User: The target is large ribosomal subunit protein bL27c, or possibly one domain of it. The site of interest combines strands and loops, with both hydrophobic and basic side chains.

Target sequence: MAHKKGSGSTKNGRDSRSKRLGIKKYGGQTVKSGNIIIRQRGMKFKAGLNTKSGKDDTLFATANGIVFFKKRKNKPTTVDIILS

Starting nanobody: QVQLVESGGGLVQAGGSLRLSCAASGRTSSILLMGWFRQAQGKEREFVATIIWIGSVAYYTNSVKGRFTISRDDATNTVYLQMNSLKPEDTAIYYCAARTGDFDIDIEDEDEYDYWGQGTQVTVSS

Predicted complex (target, then binder):
């Protein structure tokens, strides 16, 4: 939960901004280059085809296309953008 | 409800080539991906290749990369597997498979695929 400062202020990266972490684009959704797909802390989801991670581990699209969550056994889910 | 019909199997010499086809019919607009699995005698069915329908993005198991090419023809709702440089260890029944549903899957897991063809035998002699 966003906890510390209450009025939209922050704790060391786990404050009111943390209320906005999570998946922003789901499998099957259309995205454009630059769209944020996932806001995360740490690499729970890995960048795959046509995605990149930013300094804060945010995953964003580098091409226009459709979001694909590729699962593999015993490996983190990889996010690909399938060009359409 | 999707029906898949494979063709193109047969007997071929090692080093040869063969092209498998899988024609889809029925509610084909719901297909997200189509691909191929194979089962050699006495072994578990294994993933070979799949193609994402919309973007024509292909994925392959390591043992066939560089030798097999999966492709699609949207006009006929058909997927092809071009198999080059065939080896005796490629001998198997090849099954076409299709998935409808969402884009959050393990593409190598046969349980993720909703529809299956009856299989076509490929035999590679040395």
């Amino acid at each position: 939960m966003a906890h510390k400062k209450g009025s939209g202020s922050t704790k060391n990266g786990r404050d009111s901004r943390s209320k906005r972490l999570g998946i922003k684009k789901y499998g099957g959704q259309t995205v454009k280059s630059g769209n944020i797909i996932i806001r995360q802390r740490g690499m729970k989801f890995k960048a795959g085809l046509n995605t990149k991670s930013g300094k804060d581990d945010t995953l964003f699209a580098t091409a226009n296309g459709i979001v694909f969550f590729k699962k593999r056994k015993n490996k983190p889910t990889t996010v690909d953008i399938i060009l359409s | 409800q999707v029906q898949l019909v494979e063709s193109g199997g047969g007997l071929v010499q090692a080093g040869g080539s063969l092209r498998l086809s899988c024609a889809a019919s029925g509610r084909t607009s719901s297909i997200l991906l189509m691909g191929w699995f194979r089962q050699a005698q006495g072994k578990e069915r294994e993933f070979v290749a799949t193609i994402i329908w919309i973007g024509s993005v292909a994925y392959y198991t390591n043992s066939v990369k560089g030798r097999f090419t999966i492709s699609r023809d949207d006009a006929t709702n058909t997927v092809y597997l071009q198999m080059n440089s065939l080896k005796p260890e490629d001998t198997a029944i090849y099954y076409c498979a299709a998935r409808t549903g969402d884009f959050d899957i393990d593409i190598e897991d046969e349980d993720e695929y909703d529809y299956w063809g009856q299989g076509t035998q490929v035999t590679v002699s040395s």

How should I read the trials?

Model: Every structure and outcome here comes from prediction, and none from measurement. Each trial edits the best design so far and is compared with it. Numbering runs sequentially along each chain, not by an antibody scheme.

User: The first trial makes two binder swaps, Y59K in CDR2 and D106G in CDR3. What happens?

Model: The starting nanobody has no reliable placement on the target, so neither old residue has contacts to describe. The variant ranks lower. It too is unplaced, leaving no structural explanation.

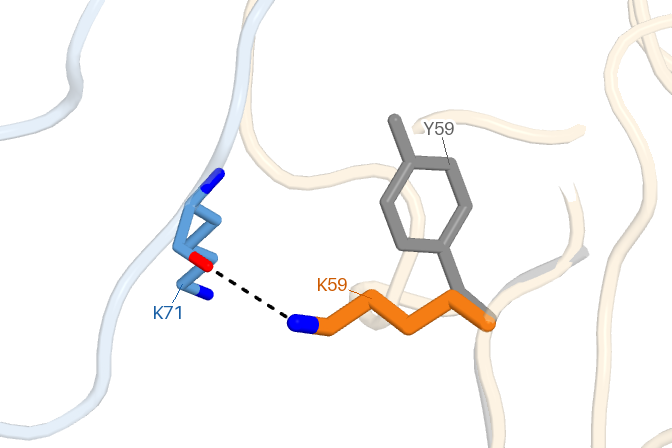
Y59K near target K71, with the old binder laid onto the new pose, the old side chain gray, the new one orange and the target residue blue. In every panel, a dashed line is a polar contact in that particular model; only those that persist from model to model count as bonds in the text.

User: What about I54N in CDR2 with F103I in CDR3?

Model: Again the old contacts are unknown. The pair is computed to be unfavorable, and no dependable pose emerges to show why. The starting design stays.

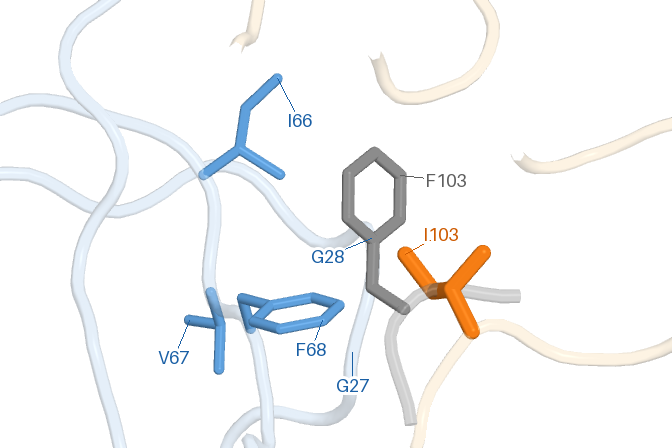
F103I beside target G27, G28, I66, V67 and F68.

User: And I105V, in CDR3?

Model: I105 has no assignable partners either. This swap ranks higher and is carried forward. The binder now takes a definite position, with V105 against target F68 and its backbone hydrogen-bonded to those of target F69 and K71. Valine keeps isoleucine's strand-favoring branched shape with one carbon fewer, which may let the loop lie alongside the target strand.

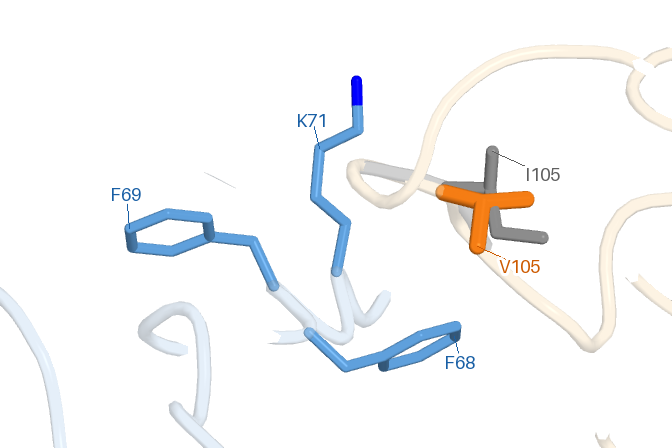
I105V with target F68, F69 and K71.

User: How does F103D fare?

Model: Binder F103 rests on target G27, G28, I66 and F68, and shares a backbone hydrogen bond with F69. Aspartate ranks far lower, and the pose becomes uncertain. A short, charged side chain probably cannot cover this nonpolar patch, and burying it would cost favorable interactions with water.

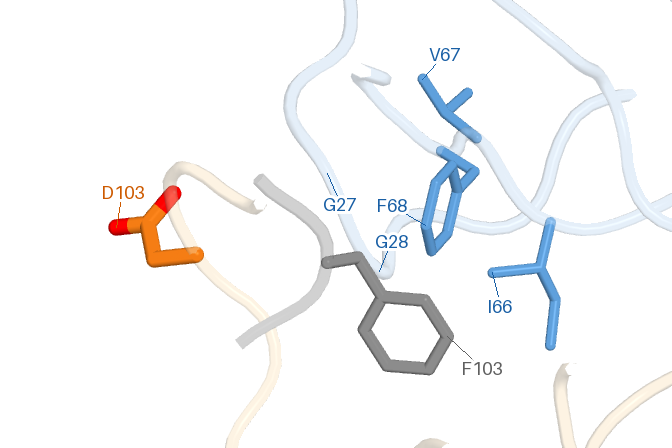
F103D laid onto the earlier design's pose, with target G27, G28, I66, V67 and F68.

User: Suppose G55L in CDR2 comes with I107V in CDR3?

Model: G55 only grazes target I82 and L83, while I107 lies against target F68 and K70. The combination is computed to be strongly unfavorable, with no trustworthy placement. Leucine might crowd the loop, or valine might give up useful packing, but the effects cannot be separated.

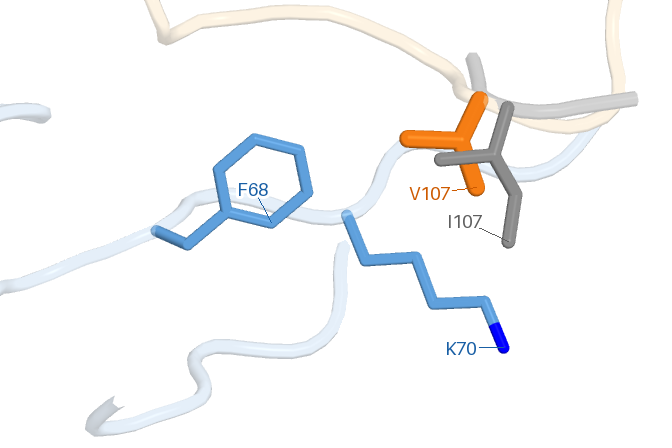
I107V beside target F68 and K70.

User: What do I52W and I54Y do in CDR2?

Model: I52 contacts target F68 and I82, and I54 contacts target I66. This variant ranks far lower and loses its defined pose. Two large rings may be more than the space can hold, though either alone could be responsible.

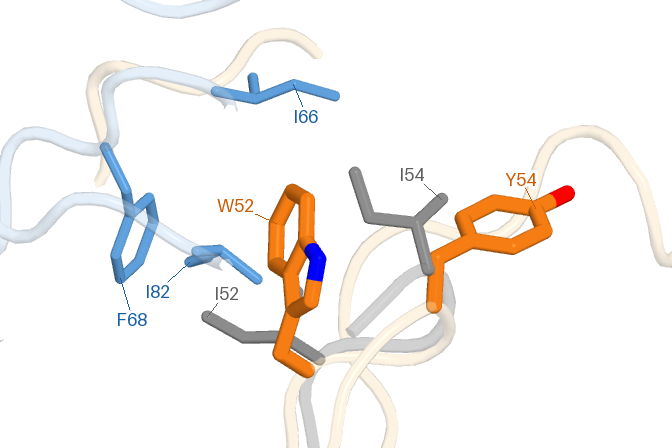
I52W and I54Y with target I66, F68 and I82.

User: What about E108D in CDR3?

Model: E108 has no consistent partner on the target. The swap ranks lower, and the binder's position is no longer clear. Aspartate keeps the charge, and the contacts do not explain the drop.

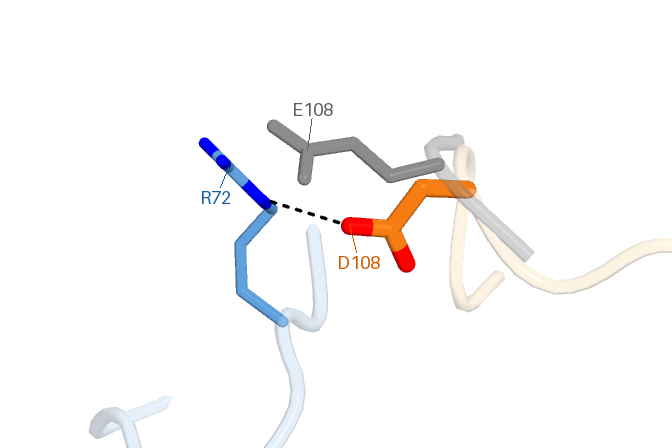
E108D near target R72.

User: And L32Y in CDR1 with D104Q in CDR3?

Model: L32 brushes target F68, while D104 sits against target F69 and forms a salt bridge with K71. The pair is computed to be unfavorable and yields no reliable pose. Neutral glutamine cannot keep that salt bridge, a plausible cause, although the bulkier tyrosine may contribute.

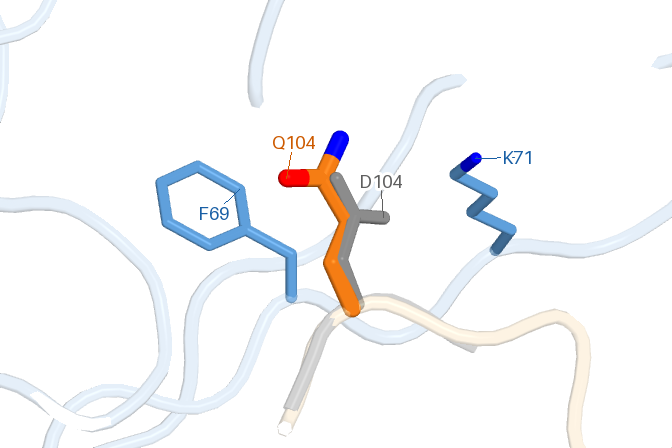
D104Q with target F69 and K71.

User: How about I52V together with F103W?

Model: I52 touches target F68 and I82, and F103 covers target G27, G28, I66 and F68. The result ranks far higher, so both swaps join I105V.

W103 keeps those contacts and the backbone bond to target F69, and also reaches I82. V52 retains only target I82. Binder I54 shifts from target I66 to S84, and binder Y59 gains target F68 as binder L33 loses it. Glycines leave exposed backbone that a broad ring can lie on, so tryptophan probably covers this patch more fully, perhaps with valine making room. This trial alone cannot divide the credit.

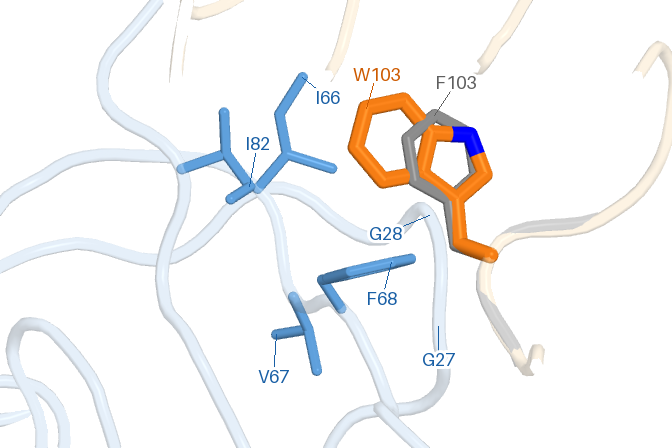
F103W among target G27, G28, I66, V67, F68 and I82.

User: What does E108D do in this new design?

Model: E108 still lacks a stable contact. This time the swap ranks about the same and is not kept. D108 meets target R72 in a salt bridge, while binder I107 gains contact with R72 and a backbone bond to target K71. Exposed charge pairs often add little, which may apply here. In neither setting does the shorter acid help.

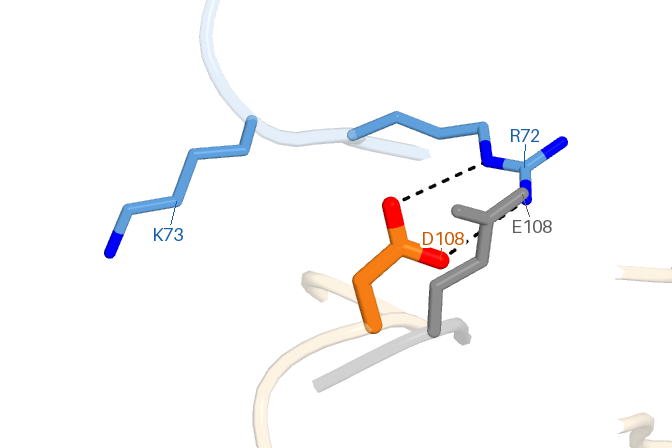
E108D with target R72 and K73.

User: What happens with V52G and Y59H?

Model: V52 leans on target I82, and Y59 lies against target F68 and K70 while hydrogen-bonding to D80. These swaps are computed to be strongly unfavorable, and the binder has no settled position. Glycine removes a nonpolar side chain and loosens the backbone, but the histidine could also matter.

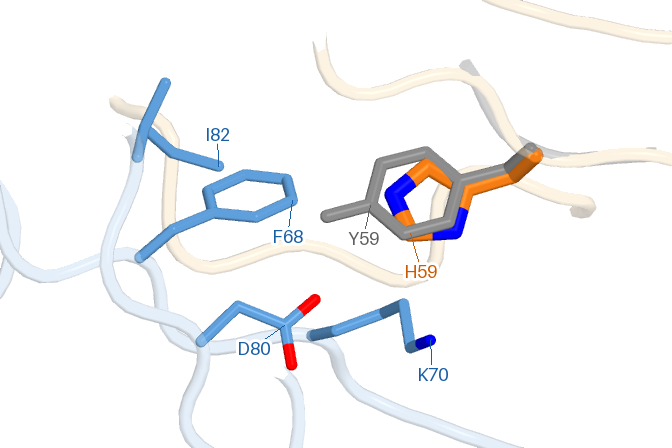
Y59H laid onto the earlier design's pose, with target F68, K70, D80 and I82.

User: And W103M?

Model: W103 spans target G27, G28, I66, F68 and I82. Methionine ranks far lower. It keeps G27, G28, F68 and the backbone bond to F69, but loses both isoleucines. Being hydrophobic seems insufficient, since a thin, flexible chain covers less surface than a double ring.

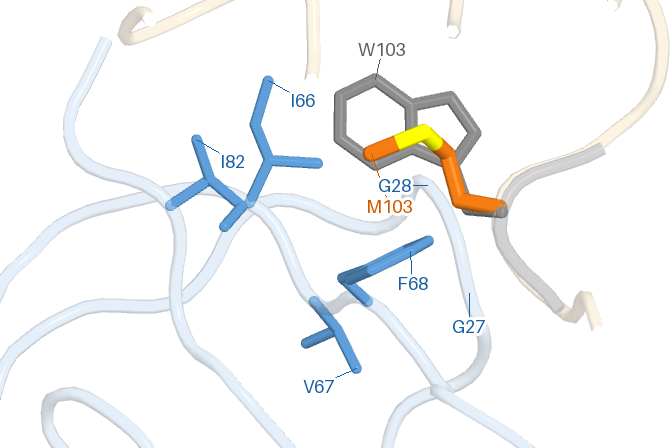
W103M with target G27, G28, I66, V67, F68 and I82.

User: What does Y59H do by itself?

Model: Y59 starts with its contacts to target F68, K70 and D80. The ranking is essentially unchanged, so tyrosine stays. H59 retains only K70, but binder V52 picks up target F68, and binder I107 gains target R72 and a backbone bond to K71. The tyrosine's contacts look dispensable, which points to V52G as the likely cause of the earlier pair's drop.

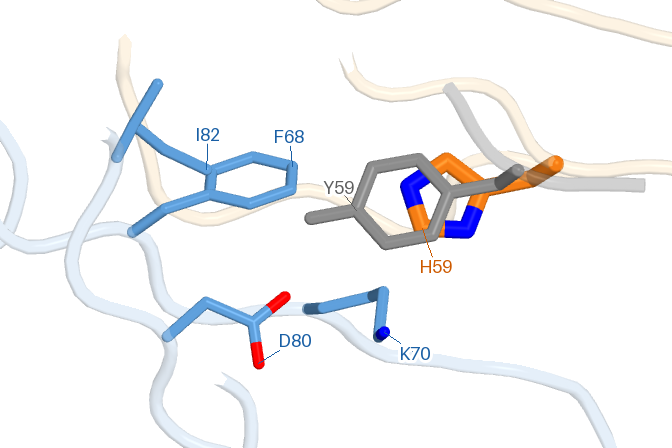
Y59H beside target F68, K70, D80 and I82.

User: How about M34V in CDR1 with Y59G?

Model: M34 makes no lasting target contact, and Y59 has the same three partners. The pair ranks higher and becomes the best design so far.

Neither new residue steadily touches the target, but other binder residues adjust. V52 gains target F68, I54 moves from target S84 to I82, and the A58 backbone hydrogen-bonds to target K70. Meanwhile, V57 loses target I82 and I107 loses target F68. Removing the ring may let CDR2 settle differently, or V34 may act from within the nanobody. Neither swap is isolated.

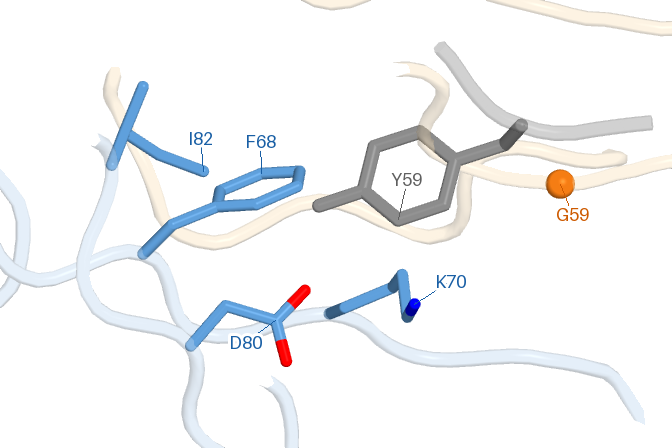
Y59G with target F68, K70, D80 and I82.

User: What about S56F in CDR2?

Model: S56 lightly touches target L49 and I82. Phenylalanine is computed to be unfavorable, even though it packs against target L49, I82 and L83. The contacts do not account for this, though the ring might strain the loop.

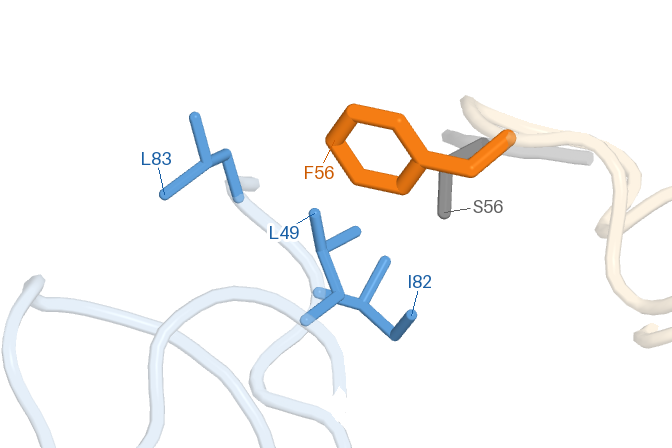
S56F beside target L49, I82 and L83.

User: And W103F with D104T?

Model: W103 covers its patch, including target I66 and I82, and D104 pairs with the charge of target K71. This variant ranks far lower. F103 loses both isoleucines, and T104 touches target F69 and K71 without a salt bridge. Binder L33 and I107 gain target F68, but V52 loses it, and I107 gives up target R72 and its backbone bond to K71. Both the smaller ring and the missing charge could contribute.

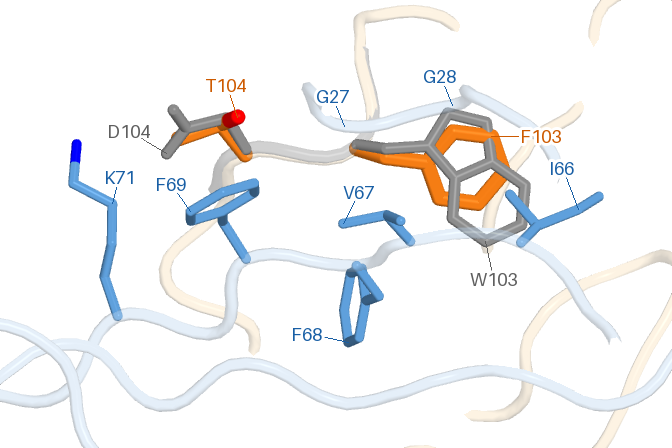
W103F and D104T with target G27, G28, I66, F68, F69 and K71.

User: What if W103F is made alone?

Model: W103 again starts on target G27, G28, I66, F68 and I82. The single swap is computed to be strongly unfavorable. F103 keeps the backbone bond and every contact except I82. This isolates the value of tryptophan and suggests that its extra reach matters.

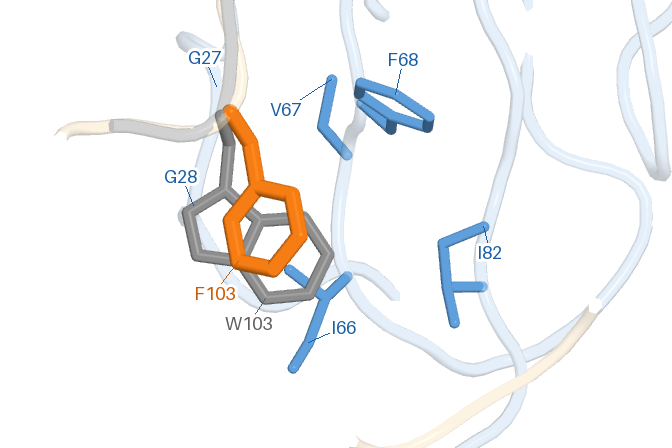
W103F among target G27, G28, I66, V67, F68 and I82.

User: Which design is best overall?

Model: The one carrying M34V, I52V, Y59G, F103W and I105V. It ranks far higher than the start and has a confidently predicted interface.

Final sequence: QVQLVESGGGLVQAGGSLRLSCAASGRTSSILLVGWFRQAQGKEREFVATIVWIGSVAGYTNSVKGRFTISRDDATNTVYLQMNSLKPEDTAIYYCAARTGDWDVDIEDEDEYDYWGQGTQVTVSS

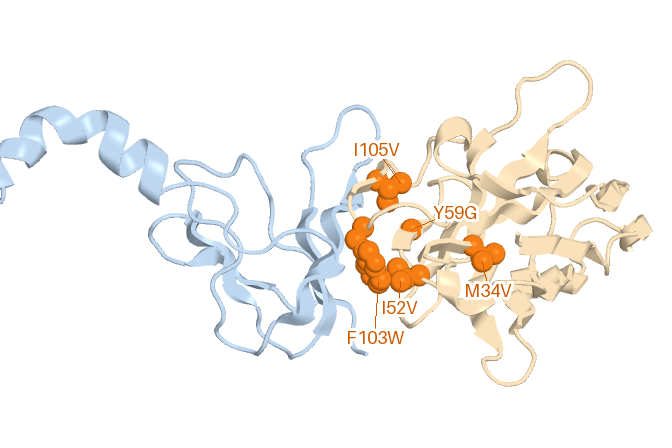
The final complex, with the target pale blue, the binder pale orange and side chains that differ from the start as orange spheres.

User: What does this target want from a binder?

Model: The predictions favor a CDR3 that pairs with the target's strand, using the backbones of binder residues 103, 105 and 107 to bond to target F69 and K71. The clearest preference is tryptophan at 103, stretching from the target's two glycines across I66, F68 and I82. Valine suits 105, against target F68. In the final model, I107 lies on target K70 and R72, and acidic D104 and E108 pair with target K71 and R72, though the worth of each contact is less certain. Binder K65 sits near target R72, a possible repulsion that is untested.

In CDR2, the predictions favor modest nonpolar side chains, with V52 on target F68 and I82, and I54 on I82. Position 59 needs no large side chain, and glycine there is favorable alongside V34. They argue against smaller or charged residues at 103 and phenylalanine at 56. On less direct evidence, they also discourage glycine at 52, large rings at both 52 and 54, and removing the charge at 104.